User: A methionine sits in a loop at this site, beside a phenylalanine on the adjoining strand. The target is a ubiquitin-like domain-containing protein from Blepharisma stoltei, and the binder is a 72-residue minibinder.

Target: MASVCFIFPNSSQKLEAEISGELTIRSVKQDLLSKRWPQDQISREKVDSLRFFCMGKELQDDQKLRDYSLPDTNVPIPIHVHIIKTSITRPESHGDGKWCCSCQMF

Starting binder: NRLIQRFRKETKDYIIYIVVDQRDGILYIFADAFNKKTKEFDAHYYEEIKYKPEVTITIAGYTITLNIKKAN

Backbone model:
């Protein structure tokens, strides 16, 4: 378990959490969005993706938190959360039902 | 076009970590200051600006000038 602090650029409040170091960064992002998303942020439906920045590094989705050499610290490790907003409606991403429309392929 | 640059500045009392994520002519600047004496991250920085080749940030009482490469 690692103690982390999510920092959002437009919020004066920080979100503290304990995260398993065995989780991938992708799973941590999904957990943040699905279970811990702050109410003072934009609606999670408007989020296209998240970028995590910690100690001058972007945390990569396919790596684990334990894969990074983190310093010994008296406070939770800061993770900056950069929100990439949906800039357009995503008709192709809504197309999971539209794959049924693609049934015309066979 | 995307370019990520990382900067690190060490002072007597701090290690300052800086990342500049440049995407499509925009700079996203994140910084953290680690206090070596207390072992705390006691200052943070964020800025979103249009690209310019020289950027100055202030964190933990320090003024740091960054030279930013332009993404291709």
């Amino acid at each position: 378990m690692a103690s982390v602090c999510f920092i959002f650029p437009n919020s004066s409040q920080k979100l503290e959490a304990e995260i398993s170091g065995e989780l991938t960064i992708r799973s941590v992002k999904q957990d943040l969005l699905s279970k811990r998303w702050p109410q003072d942020q934009i609606s999670r439906e408007k989020v296209d993706s998240l970028r995590f920045f910690c100690m001058g590094k972007e945390l990569q989705d396919d790596q684990k938190l334990r894969d990074y050499s983190l310093p010994d610290t008296n406070v939770p490790i800061p993770i900056h959360v950069h929100i990439i907003k949906t800039s357009i409606t995503r008709p192709e991403s809504h197309g999971d039902g539209k794959w049924c429309c693609s049934c015309q392929m066979f | 076009n995307r370019l990520i640059q990382r900067f690190r500045k060490e002072t007597k009392d701090y290690i300052i970590y800086i990342v500049v994520d440049q995407r499509d002519g925009i700079l996203y600047i994140f910084a953290d200051a680690f206090n070596k004496k207390t072992k705390e991250f006691d200052a943070h920085y964020y800025e979103e600006i249009k690209y310019k080749p020289e950027v100055t940030i202030t964190i933990a009482g320090y003024t740091i000038t960054l030279n930013i490469k332009k993404a291709n």

How do they meet?

Reply: Every structure and binding outcome here comes from a computer model, not a measurement. The binder lays four strands across the target's Met55, Phe53 and Pro78, with the target's Arg51 and Asp72 offering charges nearby.

User: Does F30Q+K39Q make the binder less effective?

Reply: Yes, it is predicted to be far less effective. The binder's Phe30 originally rests against the target's Phe53, His80 and His82, while its Lys39 forms a salt bridge with the target's Asp72. With both replaced, no reliable pose emerges, and neither swap can be singled out. The starting design remains the template, the best so far, on which each variant is built.

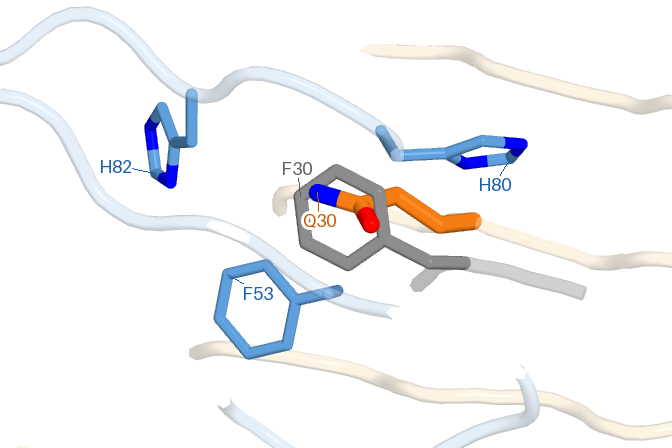
F30Q near the target's Phe53, His80 and His82, with the old side chain gray, the new one orange and target residues blue. These views use one predicted model apiece and draw its polar contacts as dashes; the discussion ignores those that don't recur across predictions.

User: Does R23E make it stickier?

Reply: Yes, much stickier in the prediction. On the binder's second strand, Arg23 puts a positive charge near the target's Arg51. Glu23 instead forms a salt bridge with it and hydrogen-bonds to the target's His82. The binder's Asp21 also pairs with Arg51, although its Arg2 loses a bridge to the target's Glu58. Turning repulsion into attraction probably explains the gain. This becomes the template.

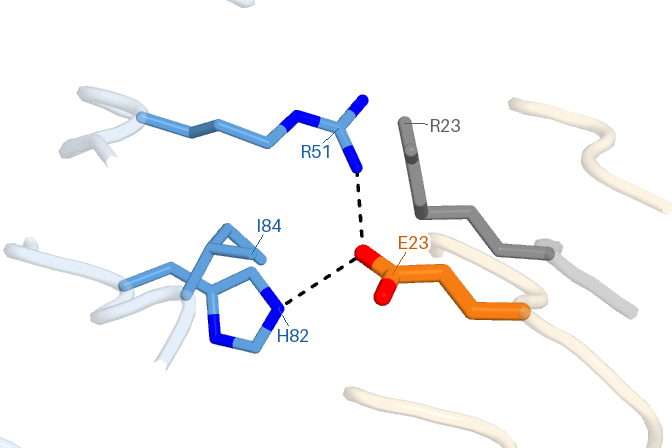
R23E with the target's Arg51, His82 and Ile84.

User: Does K39G make it a better binder?

Reply: No, a worse one is predicted. Lys39, on the binder's fourth strand, bridges to the target's Asp72 and makes backbone hydrogen bonds with its Thr73 and Asn74. Glycine only grazes that loop. It has no charge, and its flexibility may loosen the backbone pairing.

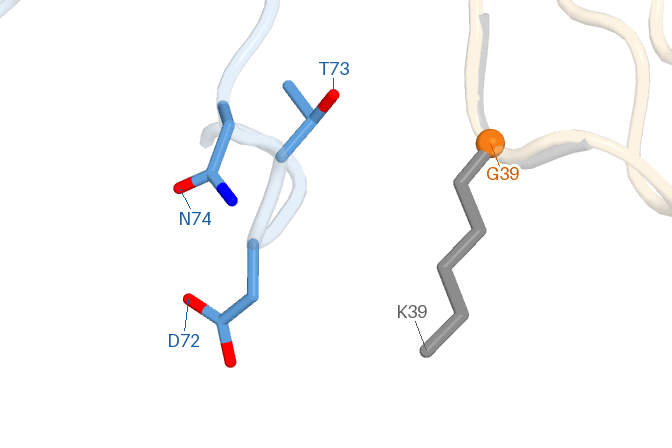
K39G with the target's Asp72, Thr73 and Asn74.

User: If I introduce Y17N, does binding go down?

Reply: Yes, predicted binding drops sharply. Both residues touch the target's Met55 from the binder's second strand, but a small polar amide probably covers that greasy side chain less well than a ring. The binder's Asp32 also loses contact with the target's Pro78.

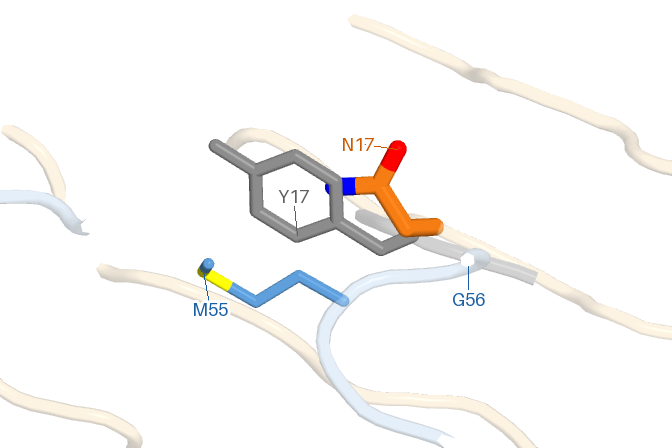
Y17N with the target's Met55 and Gly56.

User: Does R2Q+I4L weaken the binder?

Reply: No, it is predicted to be more effective. On the binder's first strand, Gln2 removes another positive charge near the target's Arg51. Leu4 reaches the target's Phe53, whereas Ile4 only brushes its Arg51 and Glu58. Less repulsion, better hydrophobic packing or both could be responsible. The template takes both swaps.

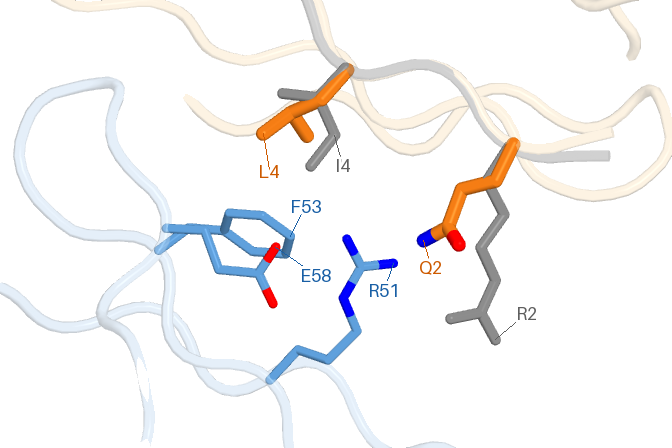
R2Q+I4L with the target's Arg51, Phe53 and Glu58.

User: Is it stickier with F41I?

Reply: Yes, it is modelled as stickier. On the binder's fourth strand, Ile41 keeps phenylalanine's contacts with the target's Met55, Val75 and Pro78 but gives up Pro71. The binder's Tyr17 now reaches Pro71, and its Asp32 and Phe34 settle against Met55, though its Lys39 loses a hydrogen bond to the target's Thr73. The smaller side chain seems to let its neighbours close in. F41I joins the template.

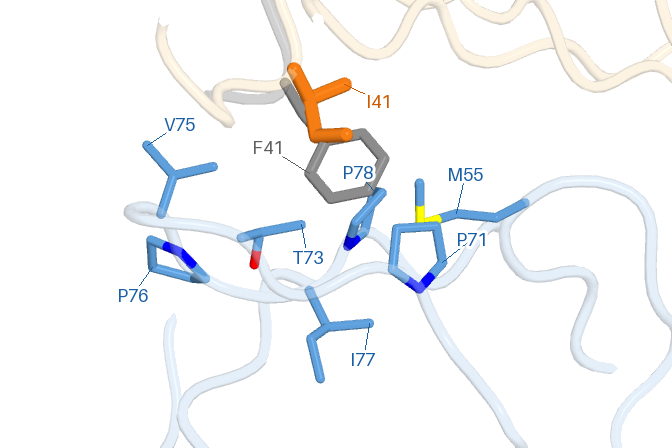
F41I with the target's Met55, Pro71, Val75 and Pro78.

User: Does R6S+D21E improve the binder?

Reply: No, the prediction is about the same. The binder's Ser6 keeps arginine's hydrogen bond to the backbone of the target's Gly56 and removes a like charge near its Lys57. The binder's Glu21, like aspartate, pairs with the target's Arg51 and touches Phe53, but its Glu23 loses the bond to the target's His82. Small gains and losses may cancel. The template stays.

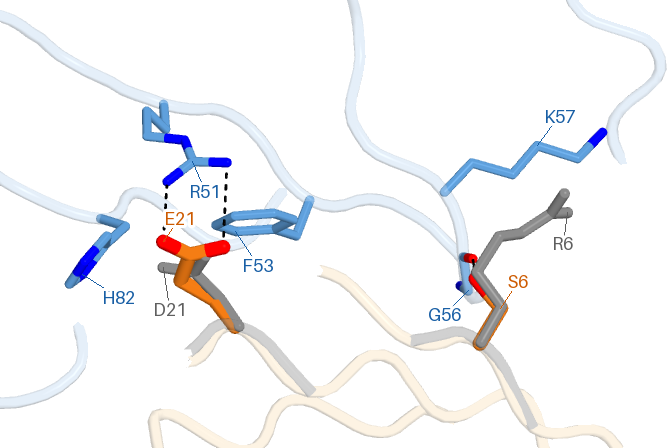
R6S+D21E with the target's Arg51, Phe53, Gly56, Lys57 and His82.

User: With L4Y+F30A, does binding go down?

Reply: Yes, computed binding falls steeply. The binder's Tyr4 keeps leucine's contact with the target's Phe53 and adds a hydrogen bond to the backbone of its Glu58. On the binder's third strand, however, Ala30 touches only the target's His80, losing Phe53 and His82. The bridge from the binder's Glu23 to the target's Arg51 also goes. I suspect the missing ring, but neither swap is tested alone.

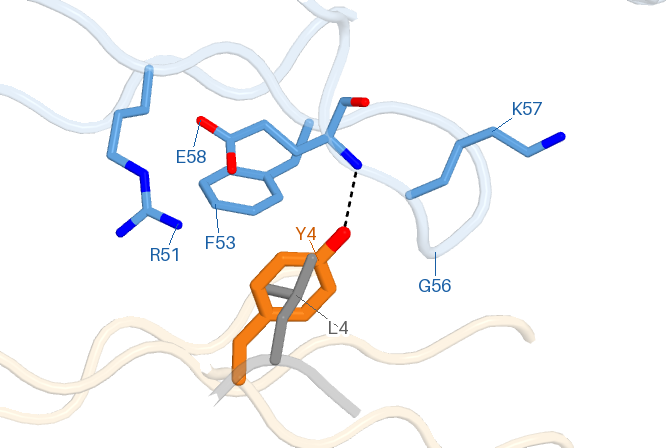
L4Y with the target's Arg51, Phe53, Gly56, Lys57 and Glu58.

User: Does Y17V make it less effective?

Reply: Yes, far less, by prediction. The binder's Tyr17 now spans the target's Met55 and Pro71, while valine touches Met55 and Gly56 and misses Pro71. As with asparagine, the binder's Asp32 comes off the target's Pro78. Hydrophobicity alone seems insufficient here, and the ring's size probably matters.

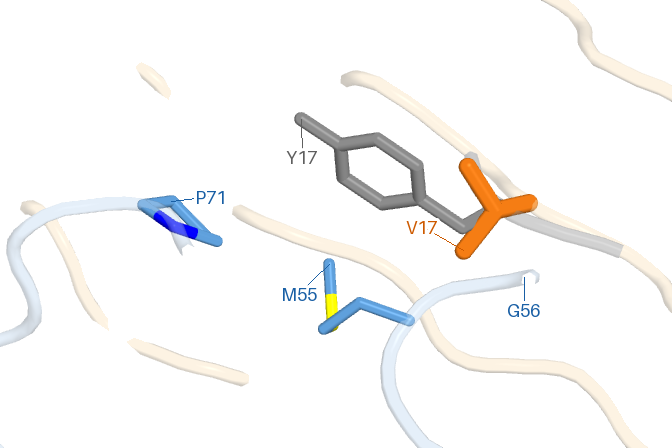
Y17V with the target's Met55, Gly56 and Pro71.

User: Does I41T make it stickier?

Reply: No, it is expected to be much less sticky. Of isoleucine's target partners, Met55, Val75 and Pro78, threonine keeps only Pro78. The pose shifts, pulling the binder's Leu4 and Asp21 off the target's Phe53. Threonine is branched like isoleucine, but shorter and polar, which probably suits this hydrophobic patch poorly.

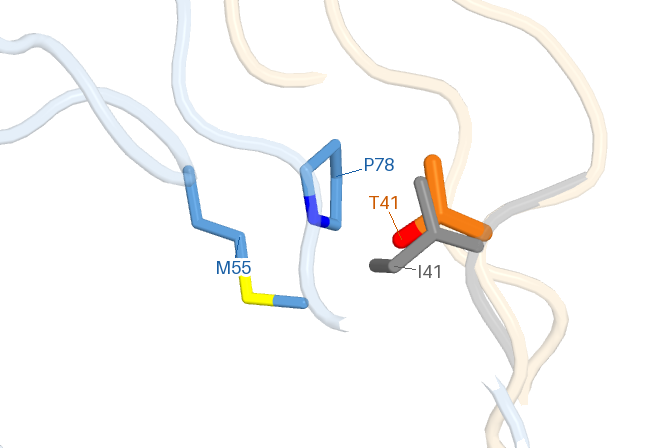
I41T with the target's Met55 and Pro78, the old binder laid onto the new pose.

User: Is it a better binder with R6Y+I18R?

Reply: No, the model rates it worse. The binder's Tyr6 lies against the target's Gly56 and Lys57 but lacks arginine's hydrogen bond to Gly56. Its Ile18 barely reaches Gly56, and Arg18 has no lasting target contact. The binder's Asp32 also leaves the target's Met55 and Pro78 packing. Either swap could be responsible.

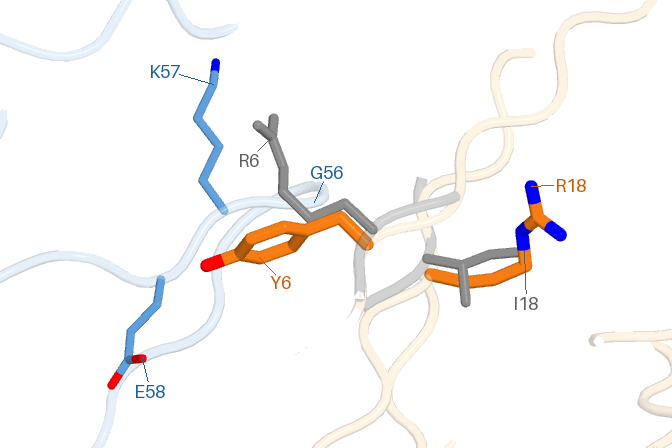
R6Y+I18R with the target's Gly56, Lys57 and Glu58.

User: If I introduce Y46E, does binding go down?

Reply: Yes, predicted binding drops. Tyr46, on the binder's fourth strand, rests on the target's Pro9. Glutamate touches both Pro9 and the target's Ile7, but the pose moves and the binder loses contacts with the target's Phe53, Pro71 and Pro78. A charge is probably a poor partner for these two nonpolar residues.

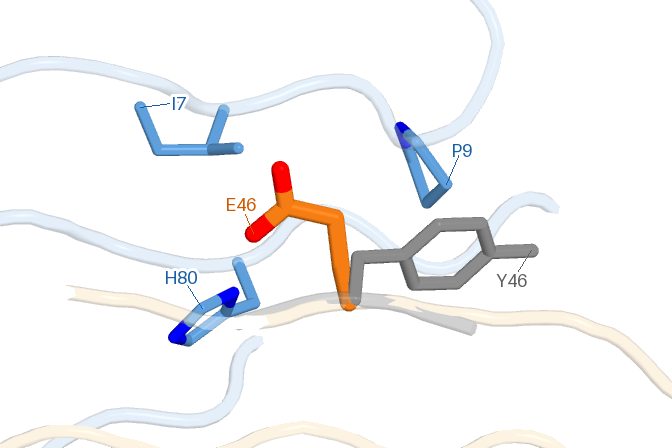
Y46E with the target's Ile7, Pro9 and His80, the old binder laid onto the new pose.

User: Does K39E leave the binder less effective?

Reply: Yes, far less effective in the model. The binder's Glu39 only skims the target's Pro71 and Thr73, losing lysine's salt bridge to Asp72 and backbone pairing with Asn74. Repulsion from Asp72 is the likely cause, making this the reverse of R23E.

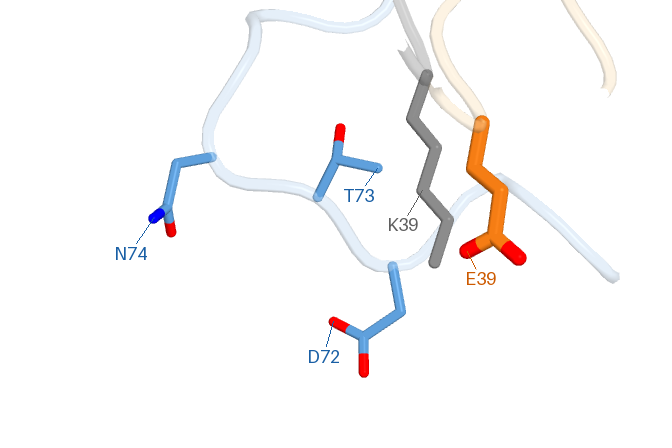
K39E with the target's Asp72, Thr73 and Asn74.

User: Is it stickier with R6P?

Reply: No, it is predicted to be much less sticky. The binder's Pro6 hardly meets the target's Gly56, and arginine's hydrogen bond there is gone. The pose shifts, and the binder's Leu4 leaves the target's Phe53. Proline cannot donate a hydrogen bond and may also distort the first strand.

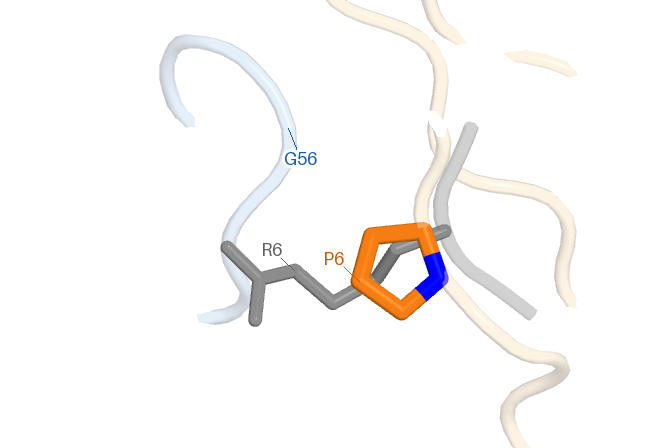
R6P with the target's Gly56, the old binder laid onto the new pose.

User: Does K39R make it a better binder?

Reply: No, it is about the same in the prediction. The binder's Arg39 keeps the bridge to the target's Asp72 and the backbone pairing with its Asn74. An extra hydrogen bond to Asn74 brings no clear gain, so either long, positive side chain seems to serve. The template keeps lysine.

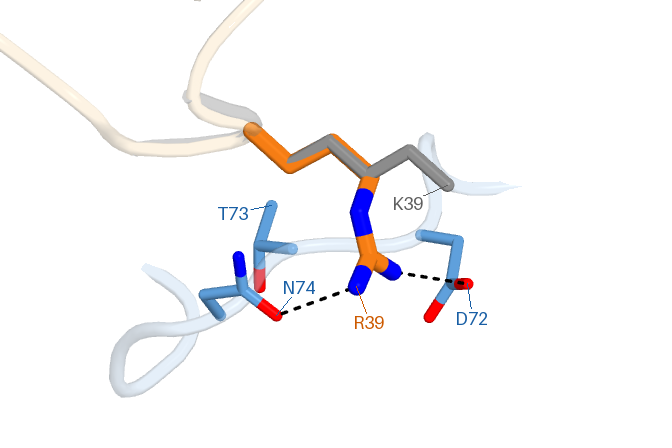
K39R with the target's Asp72, Thr73 and Asn74.

User: Does binding go down with E23Y?

Reply: Yes, modelled binding drops. The binder's Tyr23 finds no stable partner, giving up glutamate's bridge to the target's Arg51 and hydrogen bond to its His82. This suggests that glutamate contributes attraction, beyond removing the original arginine's repulsion.

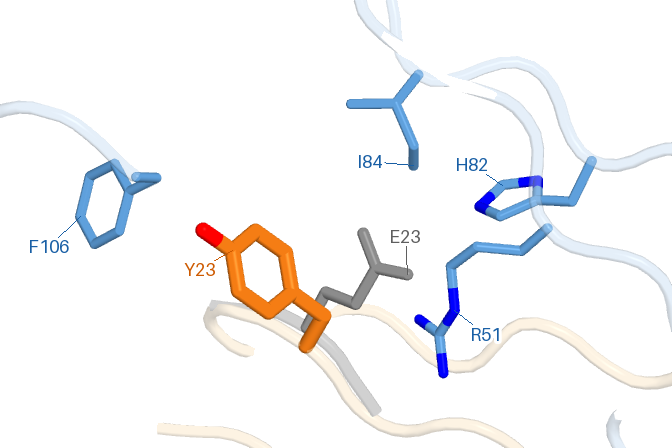
E23Y with the target's Arg51, His82, Ile84 and Phe106.

User: Does I18T+D32E make it less effective?

Reply: Yes, it is predicted to be far less effective. The binder's Thr18 loses isoleucine's faint touch on the target's Gly56. On the binder's third strand, Glu32 keeps aspartate's hydrogen bonds to the target's Met55 backbone and His80, but not its packing against Met55, Pro78 and His80. The extra carbon may spoil a close fit, though a changed strand preference at binder position 18 could also contribute.

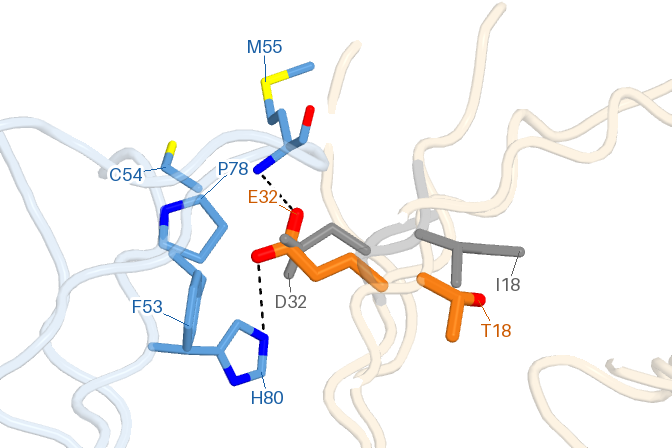
I18T+D32E with the target's Phe53, Cys54, Met55, Pro78 and His80.

User: Which design comes out best?

Reply: The one carrying R2Q+I4L+R23E+F41I. It is predicted to bind far better than the start, with a confidently modelled interface.

Final binder: NQLLQRFRKETKDYIIYIVVDQEDGILYIFADAFNKKTKEIDAHYYEEIKYKPEVTITIAGYTITLNIKKAN

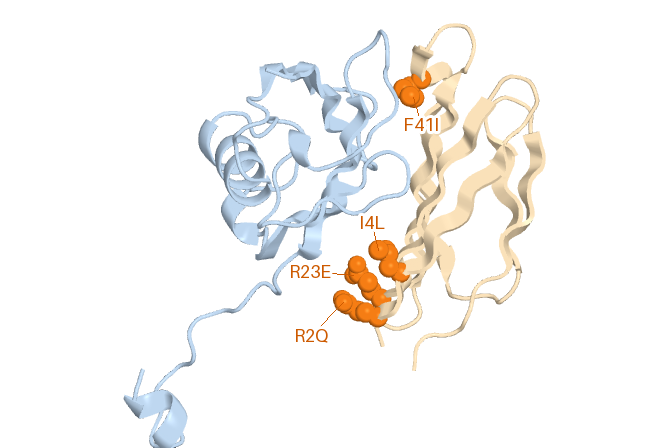
The final complex, with the target pale blue, the binder pale orange and side chains that differ from the start as orange spheres.

User: What does this target want from a binder?

Reply: The predictions favor close hydrophobic packing flanked by complementary charges. Around the target's Met55, they favor a large ring at binder position 17 and a compact hydrophobe, isoleucine, at 41. The target's Pro9 suits the binder's Tyr46 better than an acid. The target's Arg51 calls for an acid at binder position 23, and its Asp72 for lysine or arginine at 39.

Less certainly, since the evidence comes from paired swaps, they favor the binder's Leu4 and Phe30 against the target's Phe53, a neutral residue at binder position 2 and the short Asp32 beside the target's His80. Binder position 6 seems best with a hydrogen bond to the target's Gly56.

On these predictions, avoid like charges facing the target's Arg51 or Asp72. In the binder, avoid small side chains at 17 and probably 30, a polar one at 41, glycine at 39 and proline at 6.